The target is a HEAT repeat domain-containing protein from Desulfobacterales.

Target sequence: MHRTTKNDPFGNLMDWGPVLDILGELADDGKLTKYQPGLIRILRYKGNWQLREEALKRVGEVQEPSDELILQVIDILDDDNIYYDARILAGNALVQLLKNLPDNYNHEISTAVQKVIDKHRKIPQPRFFKNALEYFHSELRQTPLFMN

Starting antibody Fv, numbered sequentially along each chain: VH: EVQLQESGPSLVKPSQTLSLTCSVTGDSVTLNLWSWIRKFPGNKLEYMGYIFFGGLTFYHPSLKSRISITRDTSKNQYYLQLNSVTTEDTATYYCARIPYDYWGQGTSVTVSS VL: DIVLTQSPATLSVTPGDSVSLSCRASQSVHNFLHWYQQKSHESPRLLIKYASTLESGIPSRFSGSGSGTDFTLSINSVETEDFGMYFCQQLKENPLTFGGGTKLEIK

This is the structural model for those sequences.
Amino acid sequence: MHRTTKNDPFGNLMDWGPVLDILGELADDGKLTKYQPGLIRILRYKGNWQLREEALKRVGEVQEPSDELILQVIDILDDDNIYYDARILAGNALVQLLKNLPDNYNHEISTAVQKVIDKHRKIPQPRFFKNALEYFHSELRQTPLFMN
Amino acid sequence: EVQLQESGPSLVKPSQTLSLTCSVTGDSVTLNLWSWIRKFPGNKLEYMGYIFFGGLTFYHPSLKSRISITRDTSKNQYYLQLNSVTTEDTATYYCARIPYDYWGQGTSVTVSS
Amino acid sequence: DIVLTQSPATLSVTPGDSVSLSCRASQSVHNFLHWYQQKSHESPRLLIKYASTLESGIPSRFSGSGSGTDFTLSINSVETEDFGMYFCQQLKENPLTFGGGTKLEIK
């Protein structure tokens, strides 16, 4: 059982219905940026794939994403043991998150993202996932962080 | 629960444009990948194309000059437009979510004078 | 285009028989191959994804095997609701392609 905290209001992830309700409310109100530690905990939770996917659908809305959040989403995209659908949601979330970063942001994260995408473009993939990776690559090249 | 339903005309004249709608519930057309497939008389299935995040599309090369797949995020719908149809476009048309775990029930379209 | 050749075109069996359906690809598709069932007046139903992974809700009498160019759908002890068309689909390269189908019918 996980107690709520100031930056993690989600509670016990085994009780996922209330977790989803809180996630939806915070996302609809535009308040996710304050609760990144809770989002990271949800994204790391292996006990419920549906909860992780719902978080991936909204996590791109975070306006000032931390390095830890971005790296957690990268880890999901990079994990061959995760279903392609969830990995595609992670890639789309990364595109959104990186557009929300300031122009003077640390290039080490952008290098990590590029490396993961390039790695998976070079190995056998189903066509729809390969097209997704090409889309993520194209969108990331249009962000300020990658243009320099 | 994800559900898809096709709607549109059952009869289209040659040289006209076929327009179909897929209405989606239980998922968002701005997320995931949404496809159109058709089944010809004689049970031949043909992939037509799909629409992806941000509106990017991928089409079967043989249809590229006359197909358009679009979406309306406010209605949670996506669309097929197939221009300059001939009788060879007579088929049952399906919408489906990639990787094809959810399909609509199909809509039969006849192209005839 | 990657051509998928399904055999036999028609398979007549008695309920309780075990059967195997073949799908051969004109070039390697790795394991990026799905199997579908389609009954009369219904949409296709996904049975097996990525050559061998059983889709949720599909009876365990269905199984898939193979990789590369040679793939098999097996049905252990056919039931009356299993009669219909079976299609394979490759997801390796555009255009995505389907096999011509195998009709499973009652003997």
């Amino acid at each position: 059982m996980h107690r709520t905290t100031k930056n993690d209001p989600f509670g016990n992830l085994m009780d996922w219905g209330p977790v989803l309700d809180i996630l939806g409310e915070l996302a609809d109100d535009g308040k996710l940026t304050k609760y990144q530690p809770g989002l990271i905990r949800i994204l790391r939770y292996k006990g419920n794939w549906q909860l992780r996917e719902e978080a991936l659908k909204r996590v791109g809305e975070v306006q000032e994403p931390s390095d830890e959040l971005i790296l957690q989403v990268i880890d999901i995209l990079d994990d061959d043991n995760i279903y392609y659908d969830a990995r595609i949601l992670a890639g789309n979330a990364l595109v959104q998150l990186l557009k929300n970063l300031p122009d003077n942001y640390n290039h080490e994260i952008s290098t990590a993202v590029q490396k993961v995408i390039d790695k998976h473009r070079k190995i056998p993939q189903p066509r729809f996932f390969k097209n997704a990776l090409e889309y993520f690559h194209s969108e990331l090249r249009q962000t300020p962080l990658f243009m320099n | 629960e994800v559900q898809l339903q096709e709607s549109g005309p059952s009869l289209v004249k040659p040289s006209q444009t076929l327009s179909l709608t897929c209405s989606v519930t239980g998922d968002s057309v701005t997320l995931n990948l949404w496809s159109w497939i058709r089944k010809f008389p004689g049970n031949k299935l043909e992939y037509m194309g799909y629409i992806f995040f941000g509106g990017l599309t991928f089409y079967h090369p043989s249809l590229k000059s006359r197909i358009s797949i679009t979406r309306d995020t406010s209605k949670n719908q996506y669309y097929l437009q197939l221009n300059s149809v001939t009788t060879e476009d007579t088929a049952t048309y399906y919408c489906a979510r990639i990787p094809y775990d959810y399909w609509g029930q199909g809509t039969s379209v006849t192209v005839s004078s | 285009d990657i051509v998928l050749t399904q055999s036999p075109a028609t398979l007549s069996v008695t309920p309780g028989d075990s059967v195997s359906l073949s799908c051969r690809a004109s070039q390697s598709v790795h394991n990026f191959l799905h199997w579908y069932q389609q009954k009369s007046h219904e949409s296709p139903r996904l049975l097996i994804k990525y050559a061998s992974t059983l889709e949720s809700g599909i009876p365990s009498r269905f199984s898939g095997s193979g990789s590369g160019t040679d793939f098999t759908l097996s049905i252990n002890s056919v039931e009356t609701e299993d009669f219909g068309m079976y299609f394979c689909q490759q997801l390796k390269e555009n255009p995505l392609t389907f096999g011509g189908g195998t009709k499973l019918e009652i003997k």

Every structure here, and every verdict on whether a mutation strengthens binding, weakens it or leaves it alone, is computed rather than measured.

The first step is heavy D101L in CDR-H3, where the aspartate sits close to the target's D85, another negative charge. The mutation is predicted to boost binding and is carried forward. Leucine makes no lasting target contact, so the gain probably comes from relieving repulsion. Elsewhere, heavy D27 gains a salt bridge to target K57, and light K92 a backbone hydrogen bond to target R127.

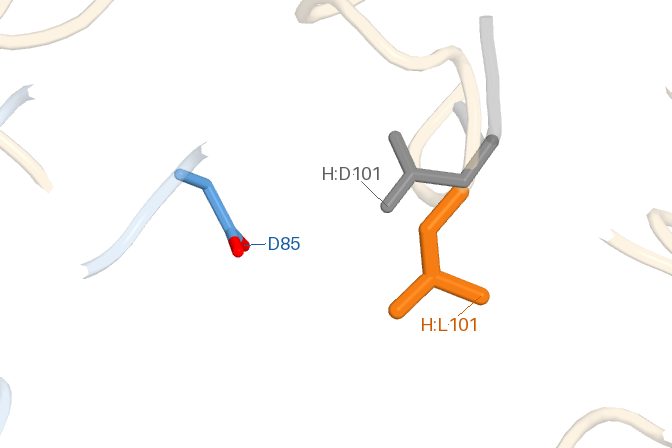
Heavy D101L near target D85, with the old side chain in gray, the new one in orange and the target residue in blue. Each close-up shows one of several predicted models, with close polar atoms joined by dashes; the text goes by what most predictions agree on, which may be fewer bonds.

Light Y50T replaces a CDR-L2 tyrosine that rests against target Y84. It scores below the best design so far and is dropped. Threonine has no stable contact with the target, and heavy F52 also loses touch with target A132 and Y135. The shorter side chain likely cannot replace the contact between aromatic rings.

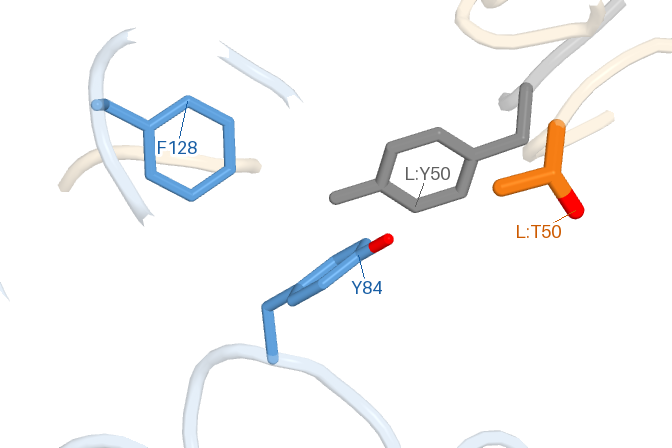
Light Y50T with target Y84 and F128.

In CDR-L3, light L91V alters a leucine that lies against target F128 and shares a backbone hydrogen bond with target R127. This is expected to hurt, so leucine stays. Valine keeps both interactions, leaving the contacts unable to explain the loss.

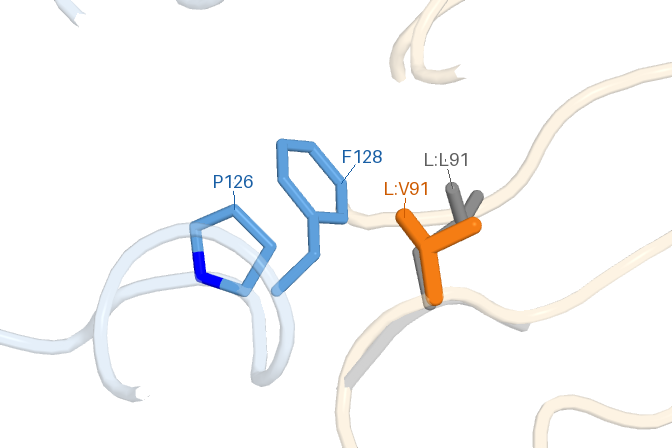
Light L91V beside target P126 and F128.

Light L91F puts a ring in place of that same leucine, the partner of target R127 and F128. The variant is predicted to bind more weakly and is set aside. Phenylalanine touches target P126 and F128, but the backbone hydrogen bond disappears, perhaps because the bulkier group pushes the main chains apart.

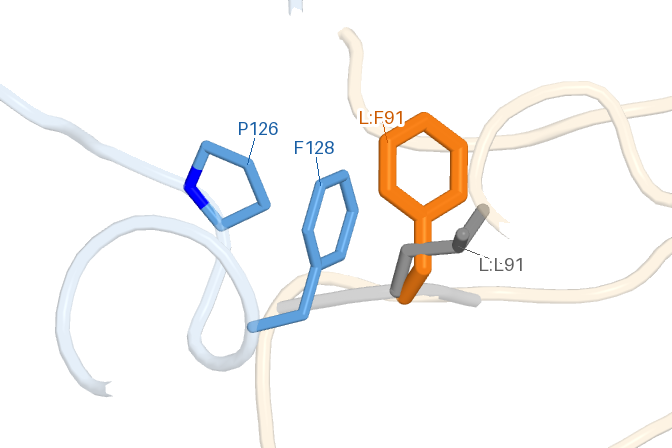
Light L91F beside target P126 and F128.

Heavy F58I changes a CDR-H2 phenylalanine that leans on target N131. It scores about level with the best design so far and is not adopted. Isoleucine maintains the contact, although light K92 loses its backbone bond to target R127. An aromatic ring appears dispensable here.

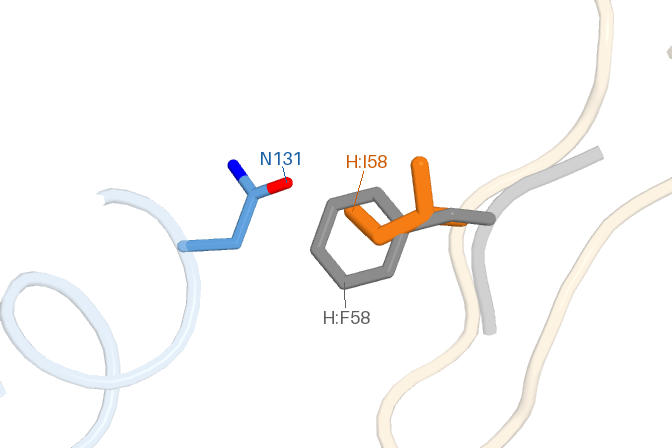
Heavy F58I next to target N131.

Light L91Y returns to the leucine that touches target F128 and bonds to the backbone of R127. The mutation is predicted to diminish binding and is discarded. Like phenylalanine, tyrosine meets target P126 and F128 but forfeits the hydrogen bond. With valine and both rings falling short, this spot seems to suit leucine's particular size and shape.

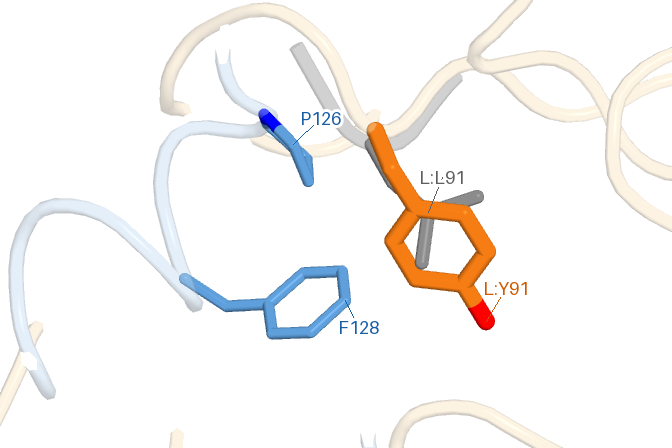
Light L91Y beside target P126 and F128.

Heavy G54H adds a side chain to a CDR-H2 glycine that only grazes target Y135. The result scores below the best design so far, and glycine remains. Histidine does settle against Y135, but heavy F52 loses its contacts with target A132 and Y135. The added bulk may disturb the surrounding loop.

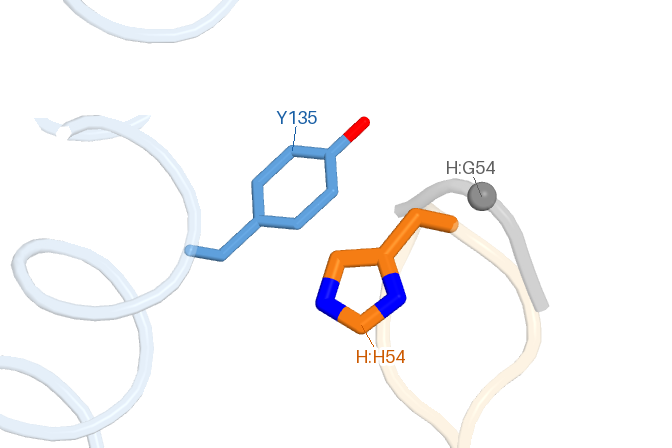
Heavy G54H with target Y135.

The next step, light N94D, acts on a CDR-L3 asparagine lying against target R127. It is expected to help and joins the design. Aspartate preserves that contact and adds a hydrogen bond to target N131. It has nearly the shape of asparagine, and its negative charge plausibly complements the nearby arginine.

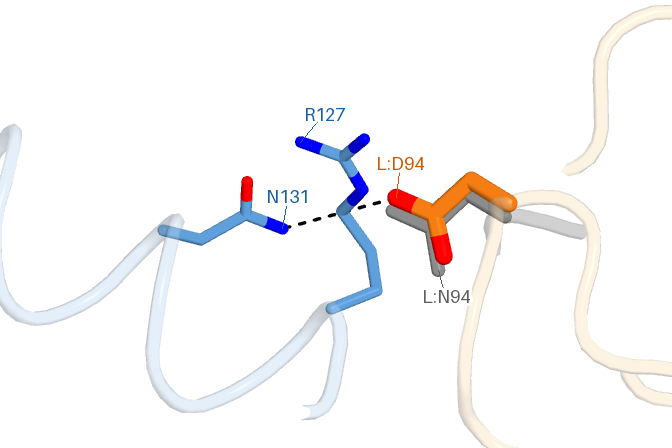
Light N94D with target R127 and N131.

Light F32D swaps out a CDR-L1 phenylalanine that covers the target loop residues P124, Q125 and P126. The variant is predicted to bind far more weakly and is rejected. Aspartate retains only P126, and light H30 loses target P124. Light K49 and T53 now touch target Y83, while heavy R97 comes near the like-charged target K57. A small, charged group is probably a poor partner for the proline rings, and the scattered changes suggest that the interface shifts.

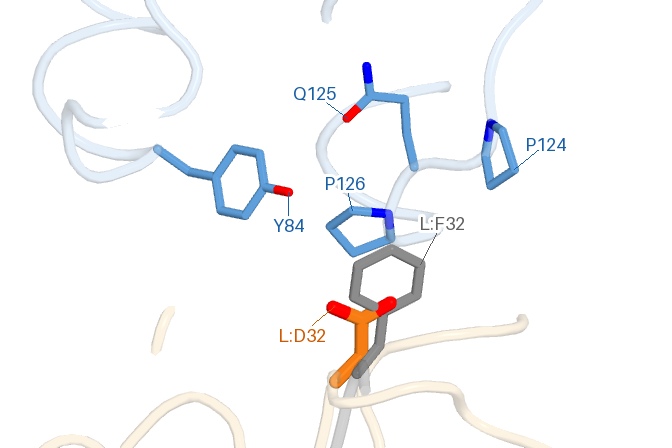
Light F32D with target Y84, P124, Q125 and P126.

In CDR-H2, heavy Y50R replaces a tyrosine that hydrogen-bonds to target N131. This is predicted to diminish binding, so tyrosine is retained. Arginine also bonds to N131, but heavy F58 loses contact with that residue, and heavy F52 with target A132 and Y135. The tyrosine may help position its neighbors.

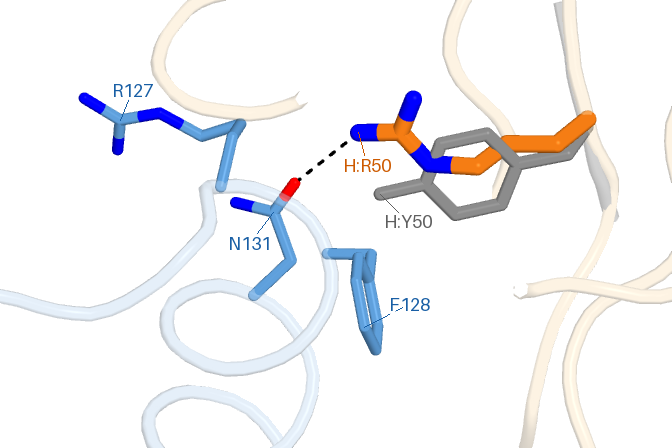
Heavy Y50R with target R127, F128 and N131.

Heavy N32R lengthens a CDR-H1 residue that only brushes target L89. It scores above the best design so far and is kept. Arginine lies against L89 and forms a salt bridge with target E53. These gains apparently outweigh its closeness to the positive target K57 and the loss of the hydrogen bond between light D94 and target N131.

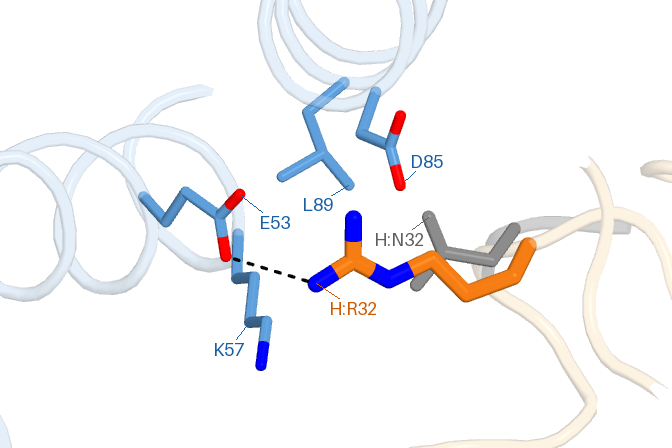
Heavy N32R among target E53, K57, D85 and L89.

Light F32Y adds a hydroxyl to the ring spanning target P124, Q125 and P126. The mutation is expected to hurt and is left out. Tyrosine preserves those contacts and even hydrogen-bonds to the backbone of P124 and Q125, so the contacts do not account for the result. Possibly the new bonds fail to repay the cost of stripping water from the hydroxyl.

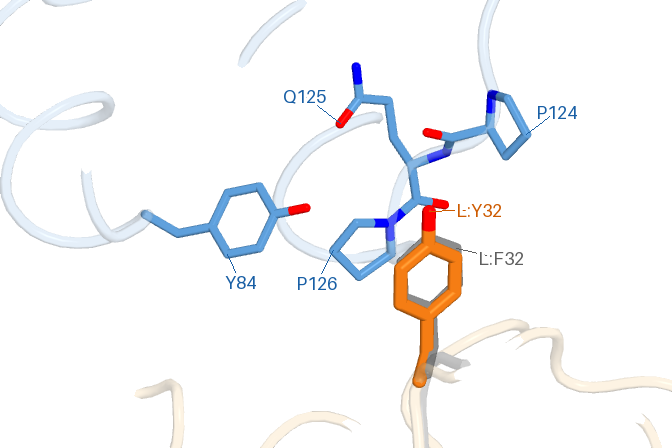
Light F32Y with target Y84, P124, Q125 and P126.

Heavy F52I exchanges a CDR-H2 phenylalanine that touches target A132 and Y135. This variant is predicted to bind more tightly and becomes the best design so far. Isoleucine contacts only Y135, while heavy Y50 now reaches target F128. The smaller hydrophobic side chain may leave room for that tyrosine to fit more closely.

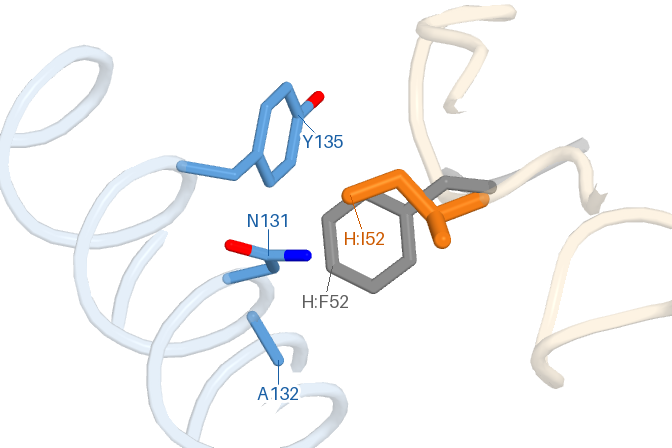
Heavy F52I with target N131, A132 and Y135.

Heavy Y50W enlarges the tyrosine that now both touches target F128 and hydrogen-bonds to N131. It scores below the best design so far and goes no further. Tryptophan contacts both residues but lacks the hydrogen bond. Since arginine offers the bond and also falls short, the position probably needs tyrosine's combination of ring and hydroxyl.

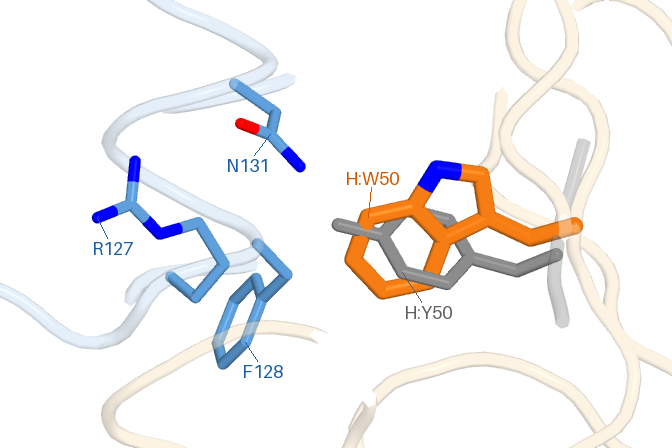
Heavy Y50W with target R127, F128 and N131.

Light D94Q revisits the aspartate resting on target R127. The mutation is predicted to diminish binding, and aspartate stays. Glutamine still touches R127. Both neutral amides tried here fare worse than aspartate, which suggests that charge matters even without the hydrogen bond to target N131.

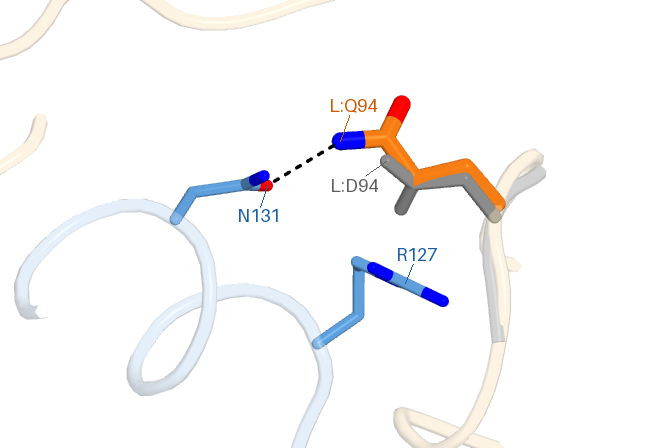
Light D94Q with target R127 and N131.

In CDR-L3, light K92F replaces a lysine that at this stage has only glancing contact with target Q125, P126 and R127. Predicted binding is essentially unchanged, and lysine is kept. Phenylalanine merely skims the same residues and target P124, so neither side chain seems to contribute much.

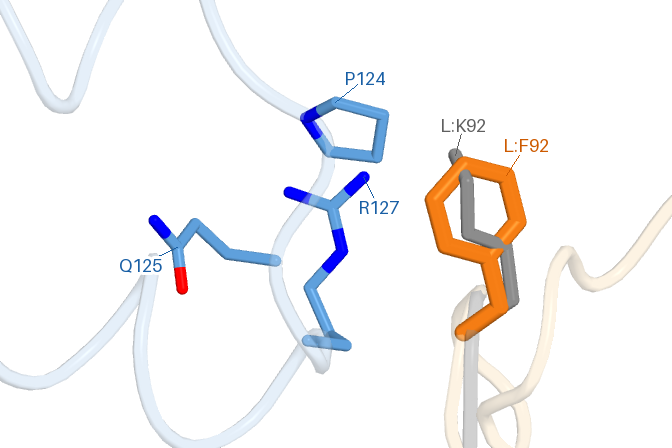
Light K92F near target P124, Q125 and R127.

Heavy G54T places a branched side chain on the glycine at the edge of target Y135. It scores far below the best design so far and is dropped. Threonine contacts Y135, but heavy Y50 loses target F128. Histidine also costs a neighbor its contacts, so the loop may depend on glycine's small size or backbone freedom.

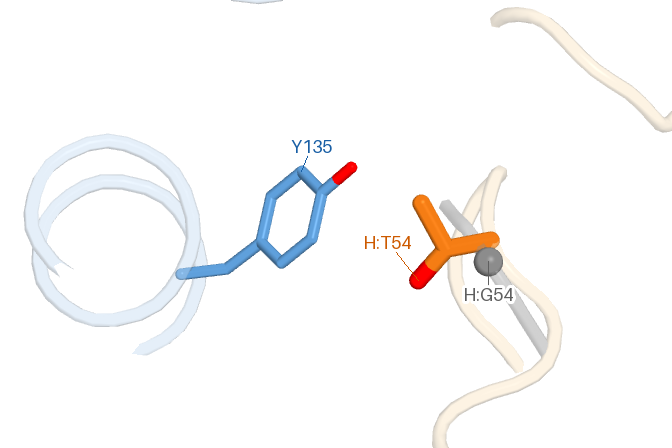
Heavy G54T with target Y135.

The best design overall carries heavy N32R, F52I and D101L together with light N94D. It is predicted to bind far more tightly than the starting antibody, and its interface is modelled with confidence.

Final sequence: VH: EVQLQESGPSLVKPSQTLSLTCSVTGDSVTLRLWSWIRKFPGNKLEYMGYIIFGGLTFYHPSLKSRISITRDTSKNQYYLQLNSVTTEDTATYYCARIPYLYWGQGTSVTVSS VL: DIVLTQSPATLSVTPGDSVSLSCRASQSVHNFLHWYQQKSHESPRLLIKYASTLESGIPSRFSGSGSGTDFTLSINSVETEDFGMYFCQQLKEDPLTFGGGTKLEIK

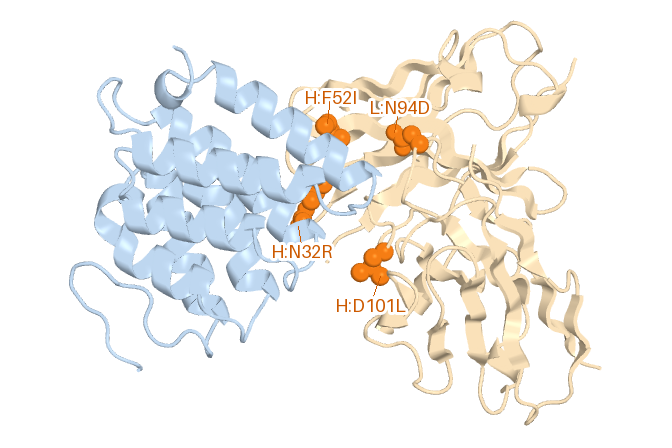
The whole final complex, with the target in pale blue, the binder in pale orange and side chains that differ from the start as orange spheres.

Against this target, the predictions favor a closely fitted hydrophobic surface. Heavy L33, Y50, I98 and P99 and light L91 gather around target F128, while heavy I52, F53 and L56 meet target Y135. Among the residues tried, the preferences are tyrosine at heavy 50, isoleucine at heavy 52 and leucine at light 91. They also include phenylalanine at light 32 over the target's P124 to P126 loop, and tyrosine at light 50 against target Y84. Heavy 58 and light 92 each tolerate the substitution tested.

Around that surface, the predictions favor matching charges: arginine at heavy 32 for target E53, aspartate at light 94 beside target R127, and an uncharged residue such as leucine at heavy 101 near target D85. The final model also has salt bridges from heavy D27, heavy R97 and light E93 to target K57, D85 and R127, respectively. The predictions argue against adding a side chain at heavy 54, putting a ring at light 91, or bringing an acid or a hydroxyl to light 32, even when the mutation creates new contacts.